Substitutions in a minibinder against a GXWXG domain-containing protein

The starting design is an 88-residue helical minibinder set against a GXWXG domain-containing protein from Actinomycetes. All structures and binding effects described here come from computation, not measurement.

Target: MSTRERFDELRSAVAPTPAQLDELWSDLEVATVEDMLGHWAGGDFAMEHPASALLEKIKWHGKWFDGPLDVSPIVVRSDDGGIEANAAAAGGGAASVWSVEFRGESTATMVYDAMGVFDHFKKVDGDTVVGIMNGKLEPVFGTNDLYYFWLEREK

Starting design: VEEEEKEAIRRILRFLLFLFEGENEKYYEFLEEALEEAENGEISLDEFIEILEELREEMAEDGESSAILSIVAFYINKLRKYRERRRR

Computed backbone of the complex, before any changes:
Amino acid sequence: MSTRERFDELRSAVAPTPAQLDELWSDLEVATVEDMLGHWAGGDFAMEHPASALLEKIKWHGKWFDGPLDVSPIVVRSDDGGIEANAAAAGGGAASVWSVEFRGESTATMVYDAMGVFDHFKKVDGDTVVGIMNGKLEPVFGTNDLYYFWLEREK
Amino acid sequence: VEEEEKEAIRRILRFLLFLFEGENEKYYEFLEEALEEAENGEISLDEFIEILEELREEMAEDGESSAILSIVAFYINKLRKYRERRRR
């Protein structure tokens, strides 16, 4: 089964576990900072994590990587059908992206300006990545459990 | 240990208050009262688990969405596991 097929299976699964998602993650290709540039729509894996409820409440749409020092980590849907960056939902700032070591691999990692939170990325393919939210999660969510999500490149 | 527990309780309550803000006044007010007690250090771990269990039961009776119920259940399970490790 290809990594794309395994990703699609987990995305449609009922409550995939961190162990299942980590098995997929280990086989993905690392993402470069350049790989992340562009606009992305996002979703999650229906796992039990408080970040899922947060993203639903704020109507999270995705992330915009307009440059390595110019990242809008929380782009939201407005009531009028528009899409806009929401700095308040990101703790009052934006983000940047760097190559950072995680689990023995150097991969693109988004760093929030206003929170001690990091998103690590690996590629399913050129248009799809898996993200893992890491960092000082307990002050934000009341847990240090990692949160897993995906991004699909927008046209 | 005990002070870390009290701070964890406060953090979870503040997060839940944010989630329920503007969504359901009944649950928001319930959580607001709990946070007031937690700020004063008046809620034990056992009491907090009971508070969340009551909230989950009421939400289920009121027909709340499964996503919101899942988050409350997440914290209940997390706290039960923590309590079990502490007793060892």
């Amino acid at each position: 089964m290809s990594t794309r097929e395994r990703f699609d299976e987990l995305r449609s699964a009922v409550a995939p576990t961190p162990a299942q998602l980590d098995e997929l993650w280990s086989d993905l290709e690392v993402a470069t900072v350049e790989d992340m540039l562009g606009h992305w729509a996002g979703g999650d894996f229906a796992m039990e994590h408080p970040a899922s409820a947060l993203l639903e409440k704020i109507k999270w749409h995705g992330k915009w990587f307009d440059g390595p020092l110019d990242v809008s980590p929380i782009v939201v849907r407005s009531d009028d059908g528009g899409i806009e960056a929401n700095a308040a939902a990101a703790g009052g700032g934006a983000a940047s992206v760097w190559s950072v070591e995680f689990r023995g691999e150097s991969t693109a990692t988004m760093v929030y300006d206003a929170m001690g939170v990091f998103d690590h990325f690996k590629k399913v393919d050129g248009d799809t990545v898996v993200g893992i939210m890491n960092g000082k999660l307990e002050p934000v969510f009341g847990t240090n459990d990692l949160y897993y999500f995906w991004l699909e490149r927008e046209k | 240990v005990e002070e870390e527990e009290k701070e964890a309780i406060r953090r979870i309550l503040r997060f839940l208050l944010f989630l329920f803000e503007g969504e359901n006044e009944k649950y928001y007010e319930f959580l607001e009262e709990a946070l007031e007690e937690a700020e004063n250090g008046e809620i034990s771990l056992d009491e907090f688990i009971e508070i969340l269990e009551e909230l989950r039961e009421e939400m289920a009776e009121d027909g709340e969405s499964s996503a919101i119920l899942s988050i409350v259940a997440f914290y209940i399970n997390k706290l039960r596991k923590y309590r079990e490790r502490r007793r060892r």

Binder helices 1 and 4 form the interface. On helix 1, R11 pairs with target E138, while F15, F18 and L19 cover a largely nonpolar patch around target L54. E21 and E23, in the following loop, engage target K57. On helix 4, I71, F74 and Y75 surround target P50, and K78 pairs with target D145. Each variant is compared with the parent, the best design so far.

1. With A67→V and Y75→F, predicted binding is reduced, and no reliable complex emerges. In the parent, A67 only grazes target E56, while Y75 hydrogen-bonds to the backbone of target F141. Phenylalanine lacks the hydroxyl for that bond, a possible cause.

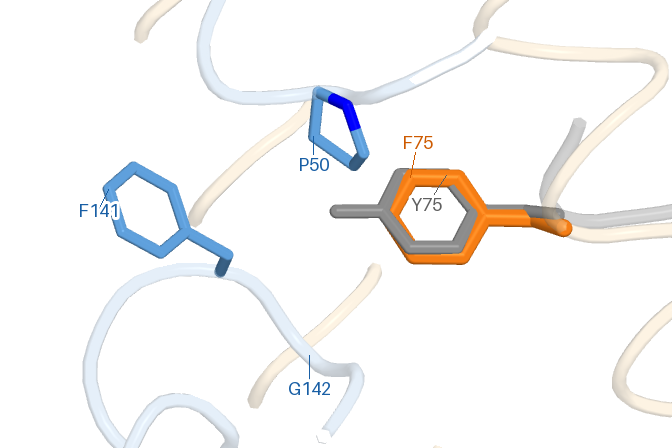
Y75→F beside target P50, F141 and G142, with the old side chain gray, the new one orange and target residues blue. Each close-up shows one of several predicted models, with close polar atoms joined by dashes; the discussion ignores those that don't recur across predictions.

2. A8→R, R11→I and L19→V give what is expected to be a much stronger binder, which becomes the parent. R8 takes over the salt bridge to target E138, and I11 keeps the packing on target P139, a division of charged and nonpolar roles that may explain the gain. V19 still touches target A53, although positions 18 and 19 lose their backbone hydrogen bonds to target K57.

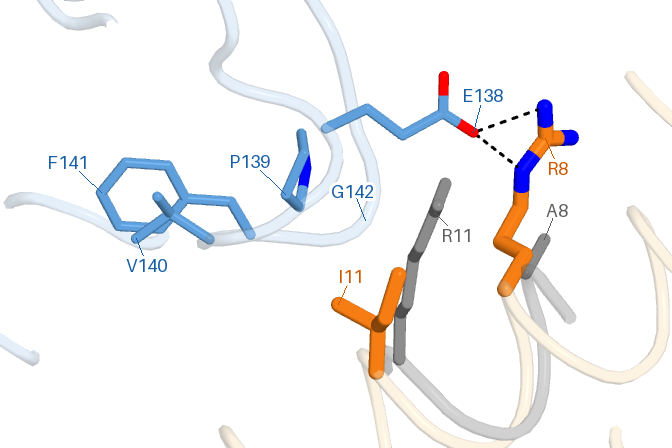
R11→I and A8→R near target E138 and P139.

3. E21→Q with K78→L is predicted to be deleterious. The binder shifts to a different pose, with Q21 on target A87 instead of K57 and L78 on target G142. Leucine cannot form the salt bridge to target D145, which may have helped hold the original placement.

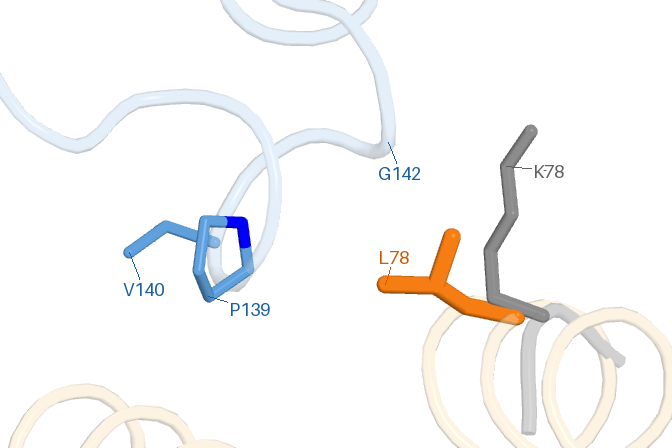
K78→L near target P139, V140 and G142, with the parent binder overlaid on the variant's pose.

4. The variant carrying I12→Y, F15→Y and F74→M scores far below the parent and has no dependable pose. The substitutions enlarge I12, at the edge of target F141, add a hydroxyl where F15 meets target P50, L54 and F141, and remove a ring from target P50. Crowding along helix 1 is one plausible explanation.

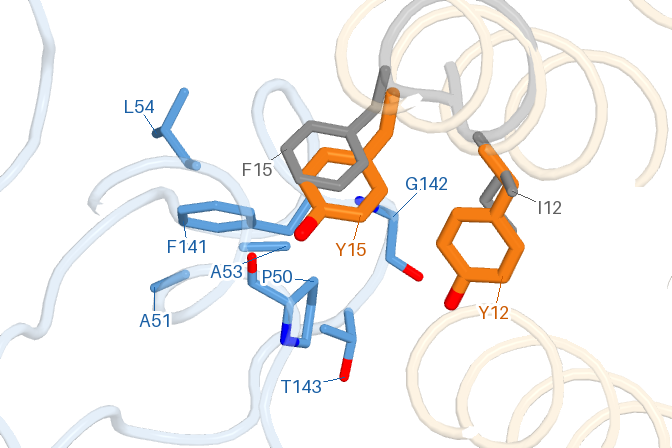
F15→Y and I12→Y near target P50, L54 and F141, overlaid on the parent's pose.

5. F18→A, E23→K and Y75→D are expected to reduce affinity sharply, and the placement becomes uncertain. Alanine probably cannot cover target L54, K57 and I58 as F18 does. The variant also puts a positive charge near target K57 and a carboxylate where Y75 packs on target P50 and F141.

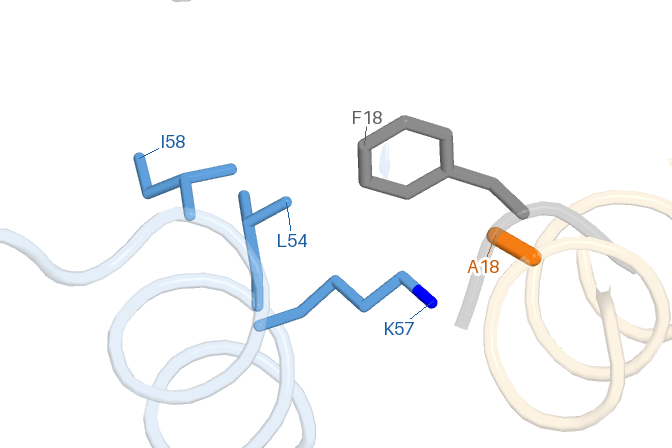
F18→A beside target L54, K57 and I58, overlaid on the parent's pose.

6. For A67→L with F74→L, predicted binding is greatly reduced, with no well-defined complex. A67 has no stable contact in the parent, whereas F74 lies across target E48, H49, P50 and T143. Leucine may fit that surface poorly, though its effect is not isolated.

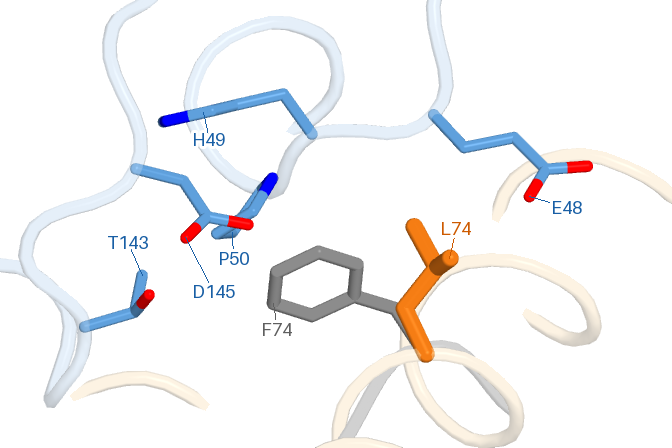
F74→L beside target E48, H49, P50 and T143, overlaid on the parent's pose.

7. E5→L, R8→K and A38→F are predicted to be strongly deleterious, leaving no trustworthy pose. Of the three parent residues, only R8 holds a steady contact, with target E138, and lysine preserves its charge. The contacts do not explain this result.

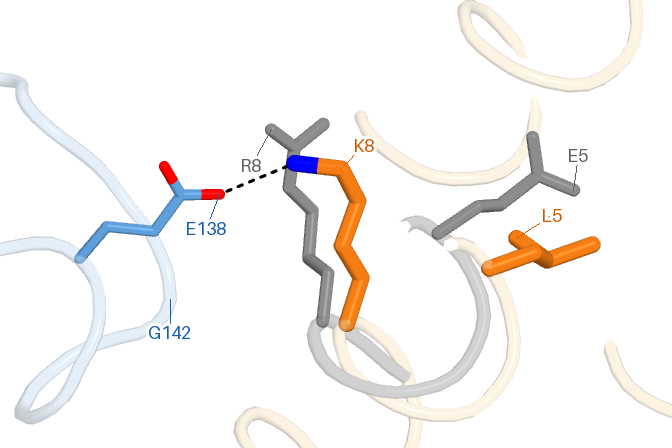
R8→K and E5→L near target E138 and G142.

8. With F15→W, A67→H and I71→F, the design is expected to be a much weaker binder. Yet new contacts appear: W15 hydrogen-bonds to the backbone of target V140, H67 bonds to target E56, and F71 reaches target L54. W15 does leave target P50, and three larger side chains may strain the fit, but the cause is unclear.

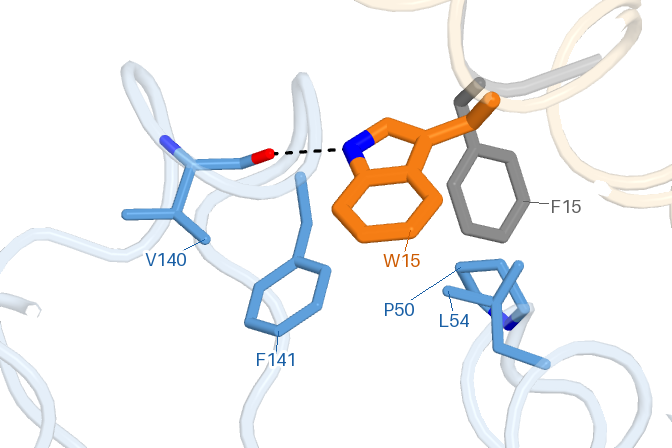
F15→W among target P50, L54, V140 and F141.

9. S70→K, A73→N and F74→Y score above the parent and are carried forward. Y74 still packs on target E48, P50 and T143, and adds hydrogen bonds to target T143 and D145. Neither K70 nor N73 makes a steady contact, so a hydroxyl meeting this polar rim is a likely contributor.

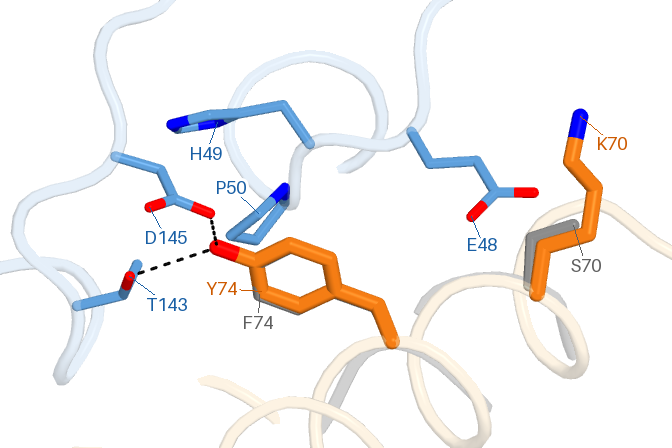
F74→Y and S70→K with target E48, P50, T143 and D145.

10. Predicted binding is much reduced by I12→L, Y74→H and K78→L, and no convincing pose remains. I12 rests on target G142 in the parent. Histidine is shorter than tyrosine and L78 is uncharged, so both links to target D145 are probably lost.

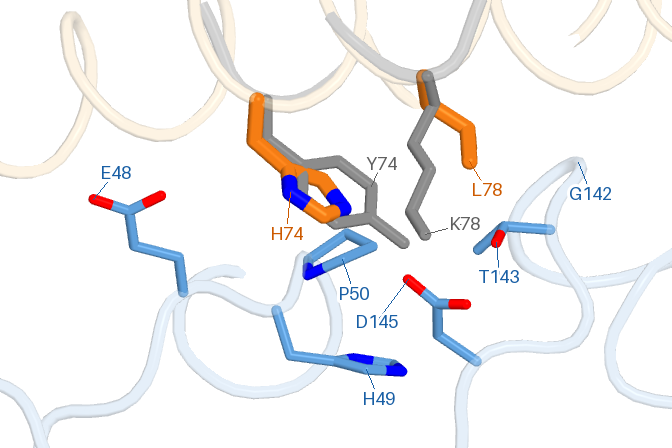
Y74→H and K78→L near target P50, T143 and D145, overlaid on the parent's pose.

11. R8→K, F15→N and E57→R are expected to enhance affinity, and this variant becomes the parent. K8 keeps the salt bridge to target E138 and bonds to the backbone of target G142. N15 gives up target P50 and F141, stays on L54 and bonds to the backbone of target V140. W15 also made that bond, so the smaller size of asparagine may matter. Binder I11 now reaches target F141 and binder E23 pairs with target K57, while binder R57 makes no steady contact.

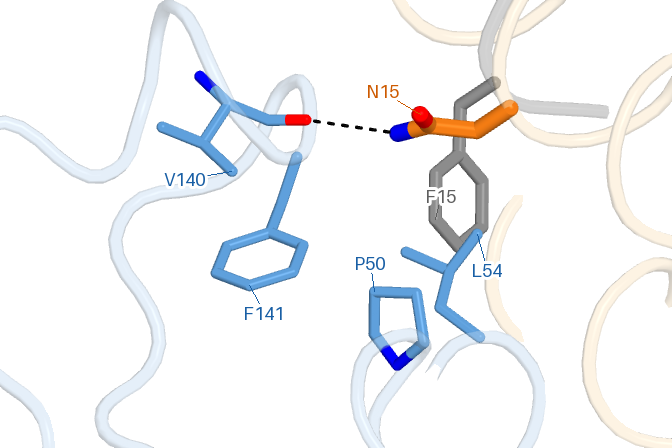
F15→N among target P50, L54, V140 and F141.

12. The K8→N, I11→L and V19→W variant is expected to be a far weaker binder, and its placement is unresolved. Asparagine cannot replace the salt bridge from K8 to target E138, and leucine alters the shape presented to target P139 and F141. Tryptophan may be too large where V19 meets target A53 and L54.

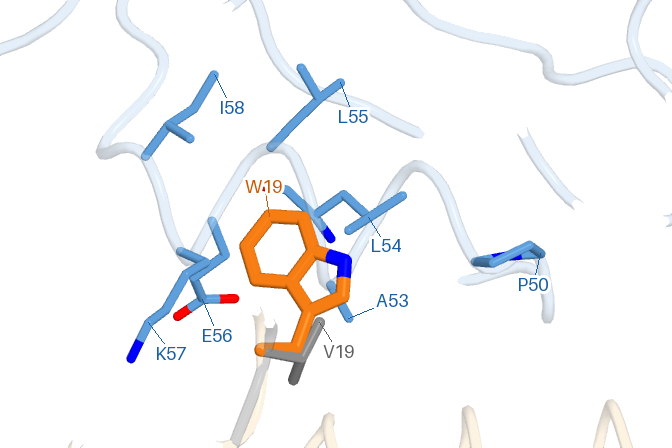
V19→W beside target A53, L54 and K57, overlaid on the parent's pose.

13. F18→L, I71→L and Y74→I score below the parent. L18 only brushes target L54 and K57 and loses I58, suggesting that this patch prefers a broad ring. L71 keeps its contacts with target P50 and A53. I74 packs on target E48, H49 and P50 but gives up the hydrogen bonds to target T143 and D145.

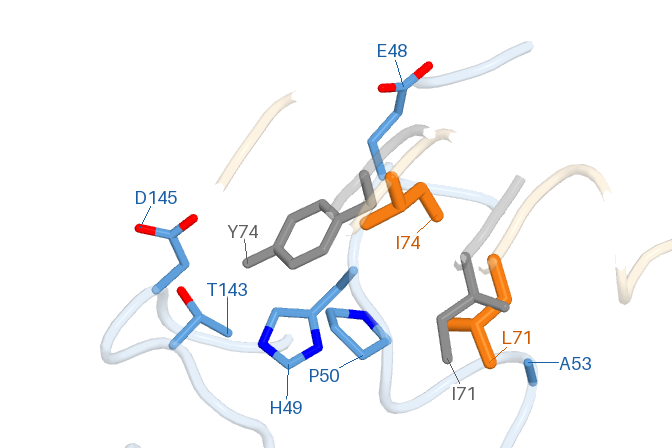
Y74→I and I71→L near target E48, P50, A53 and T143.

14. K8→P, N15→K and E21→L are predicted to be highly deleterious, with no credible complex. Proline removes the charge facing target E138 and may distort helix 1. Lysine is much longer than the asparagine that bonds to target V140, and L21 removes an acidic group near target K57.

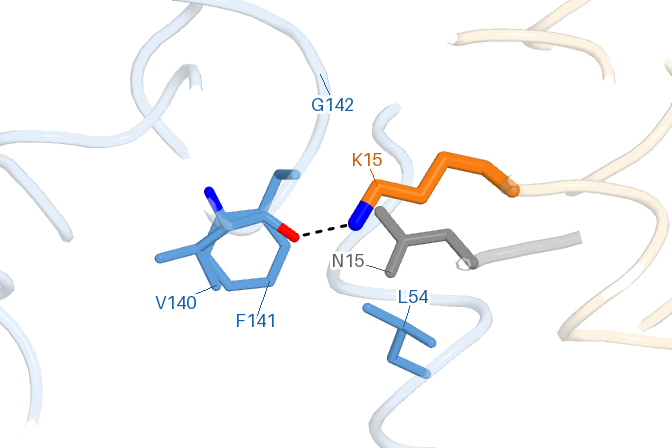
N15→K near target L54, V140 and F141.

15. With A67→L and Y74→I, predicted binding is improved, and both are carried forward. L67 packs on target A53, E56 and K57, where alanine had no steady contact. Binder K70 now hydrogen-bonds to target S52 and pairs with target E56. I74 keeps the packing on target E48, H49 and P50, so the tyrosine's hydrogen bonds appear dispensable here. Both substitutions appeared earlier in lower-scoring variants, suggesting that their value depends on the surrounding residues.

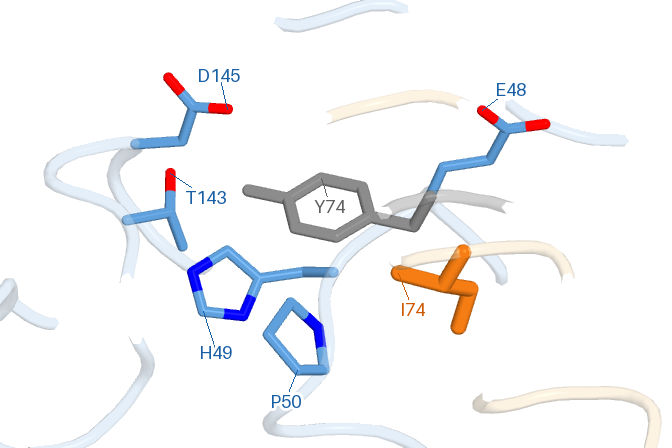
Y74→I beside target E48, H49, P50 and T143.

16. I12→M, N15→M and N77→R are expected to reduce affinity substantially, and no reliable pose is found. I12 lies at the margin of target F141 and G142. The other substitutions replace asparagines that hydrogen-bond to target V140 and E48, and the longer side chains may fit neither site.

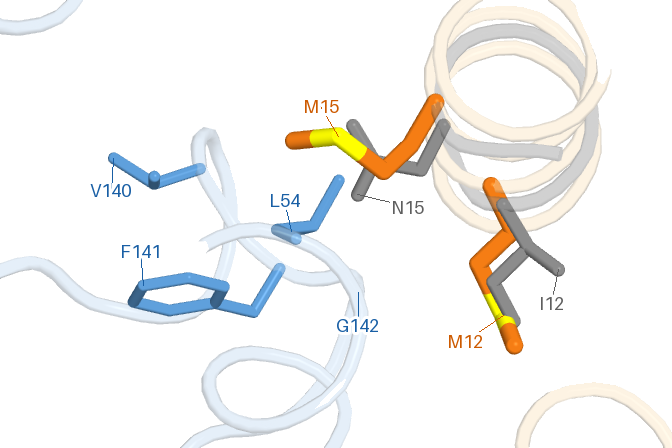
N15→M and I12→M near target L54, V140 and F141, overlaid on the parent's pose.

17. F18→M, K70→Q and Y75→F score well below the parent, again without a settled pose. They remove the ring on target L54, K57 and I58, the charge facing target E56 and the hydroxyl directed at target F141. Any of these losses could contribute.

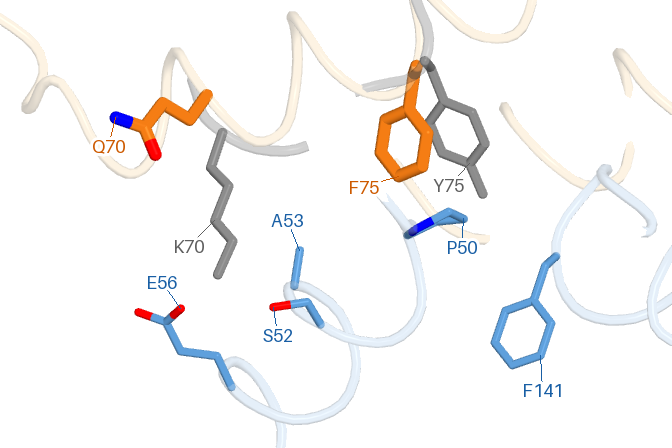
Y75→F and K70→Q near target S52, E56 and F141, overlaid on the parent's pose.

The best design is variant 15, which accumulates the changes from variants 2, 9 and 11. It has a confidently modelled interface and is expected to be a much stronger binder than the starting design.

Final design: VEEEEKEKIRIILRNLLFVFEGENEKYYEFLEEALEEAENGEISLDEFIEILEELRREMAEDGESSLILKIVNIYINKLRKYRERRRR

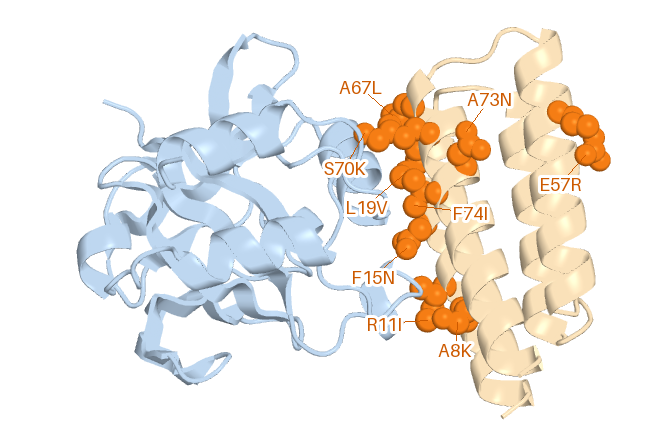
The final complex, with the target pale blue, the binder pale orange and side chains that differ from the start as orange spheres.

Because substitutions were made in groups, preferences at single positions are inferences. On binder helix 1, the predictions favor a positive charge at 8 for target E138, isoleucine at 11 on target P139 and F141, and a compact hydrogen-bonding residue at 15 for the backbone of target V140. They also favor phenylalanine at 18 and a small nonpolar residue at 19 around target L54, with acidic loop residues near target K57.

On binder helix 4, they favor leucine at 67 and isoleucine at 71 over target A53, and lysines at 70 and 78 for target E56 and D145. Position 74 accepts tyrosine or isoleucine against target P50, tyrosine at 75 bonds to the backbone of target F141, and N77 bonds to target E48. The predictions argue against removing the ring at 18, the hydroxyl at 75 or the charges at 8 and 78, and against long or bulky replacements at 15 and 19.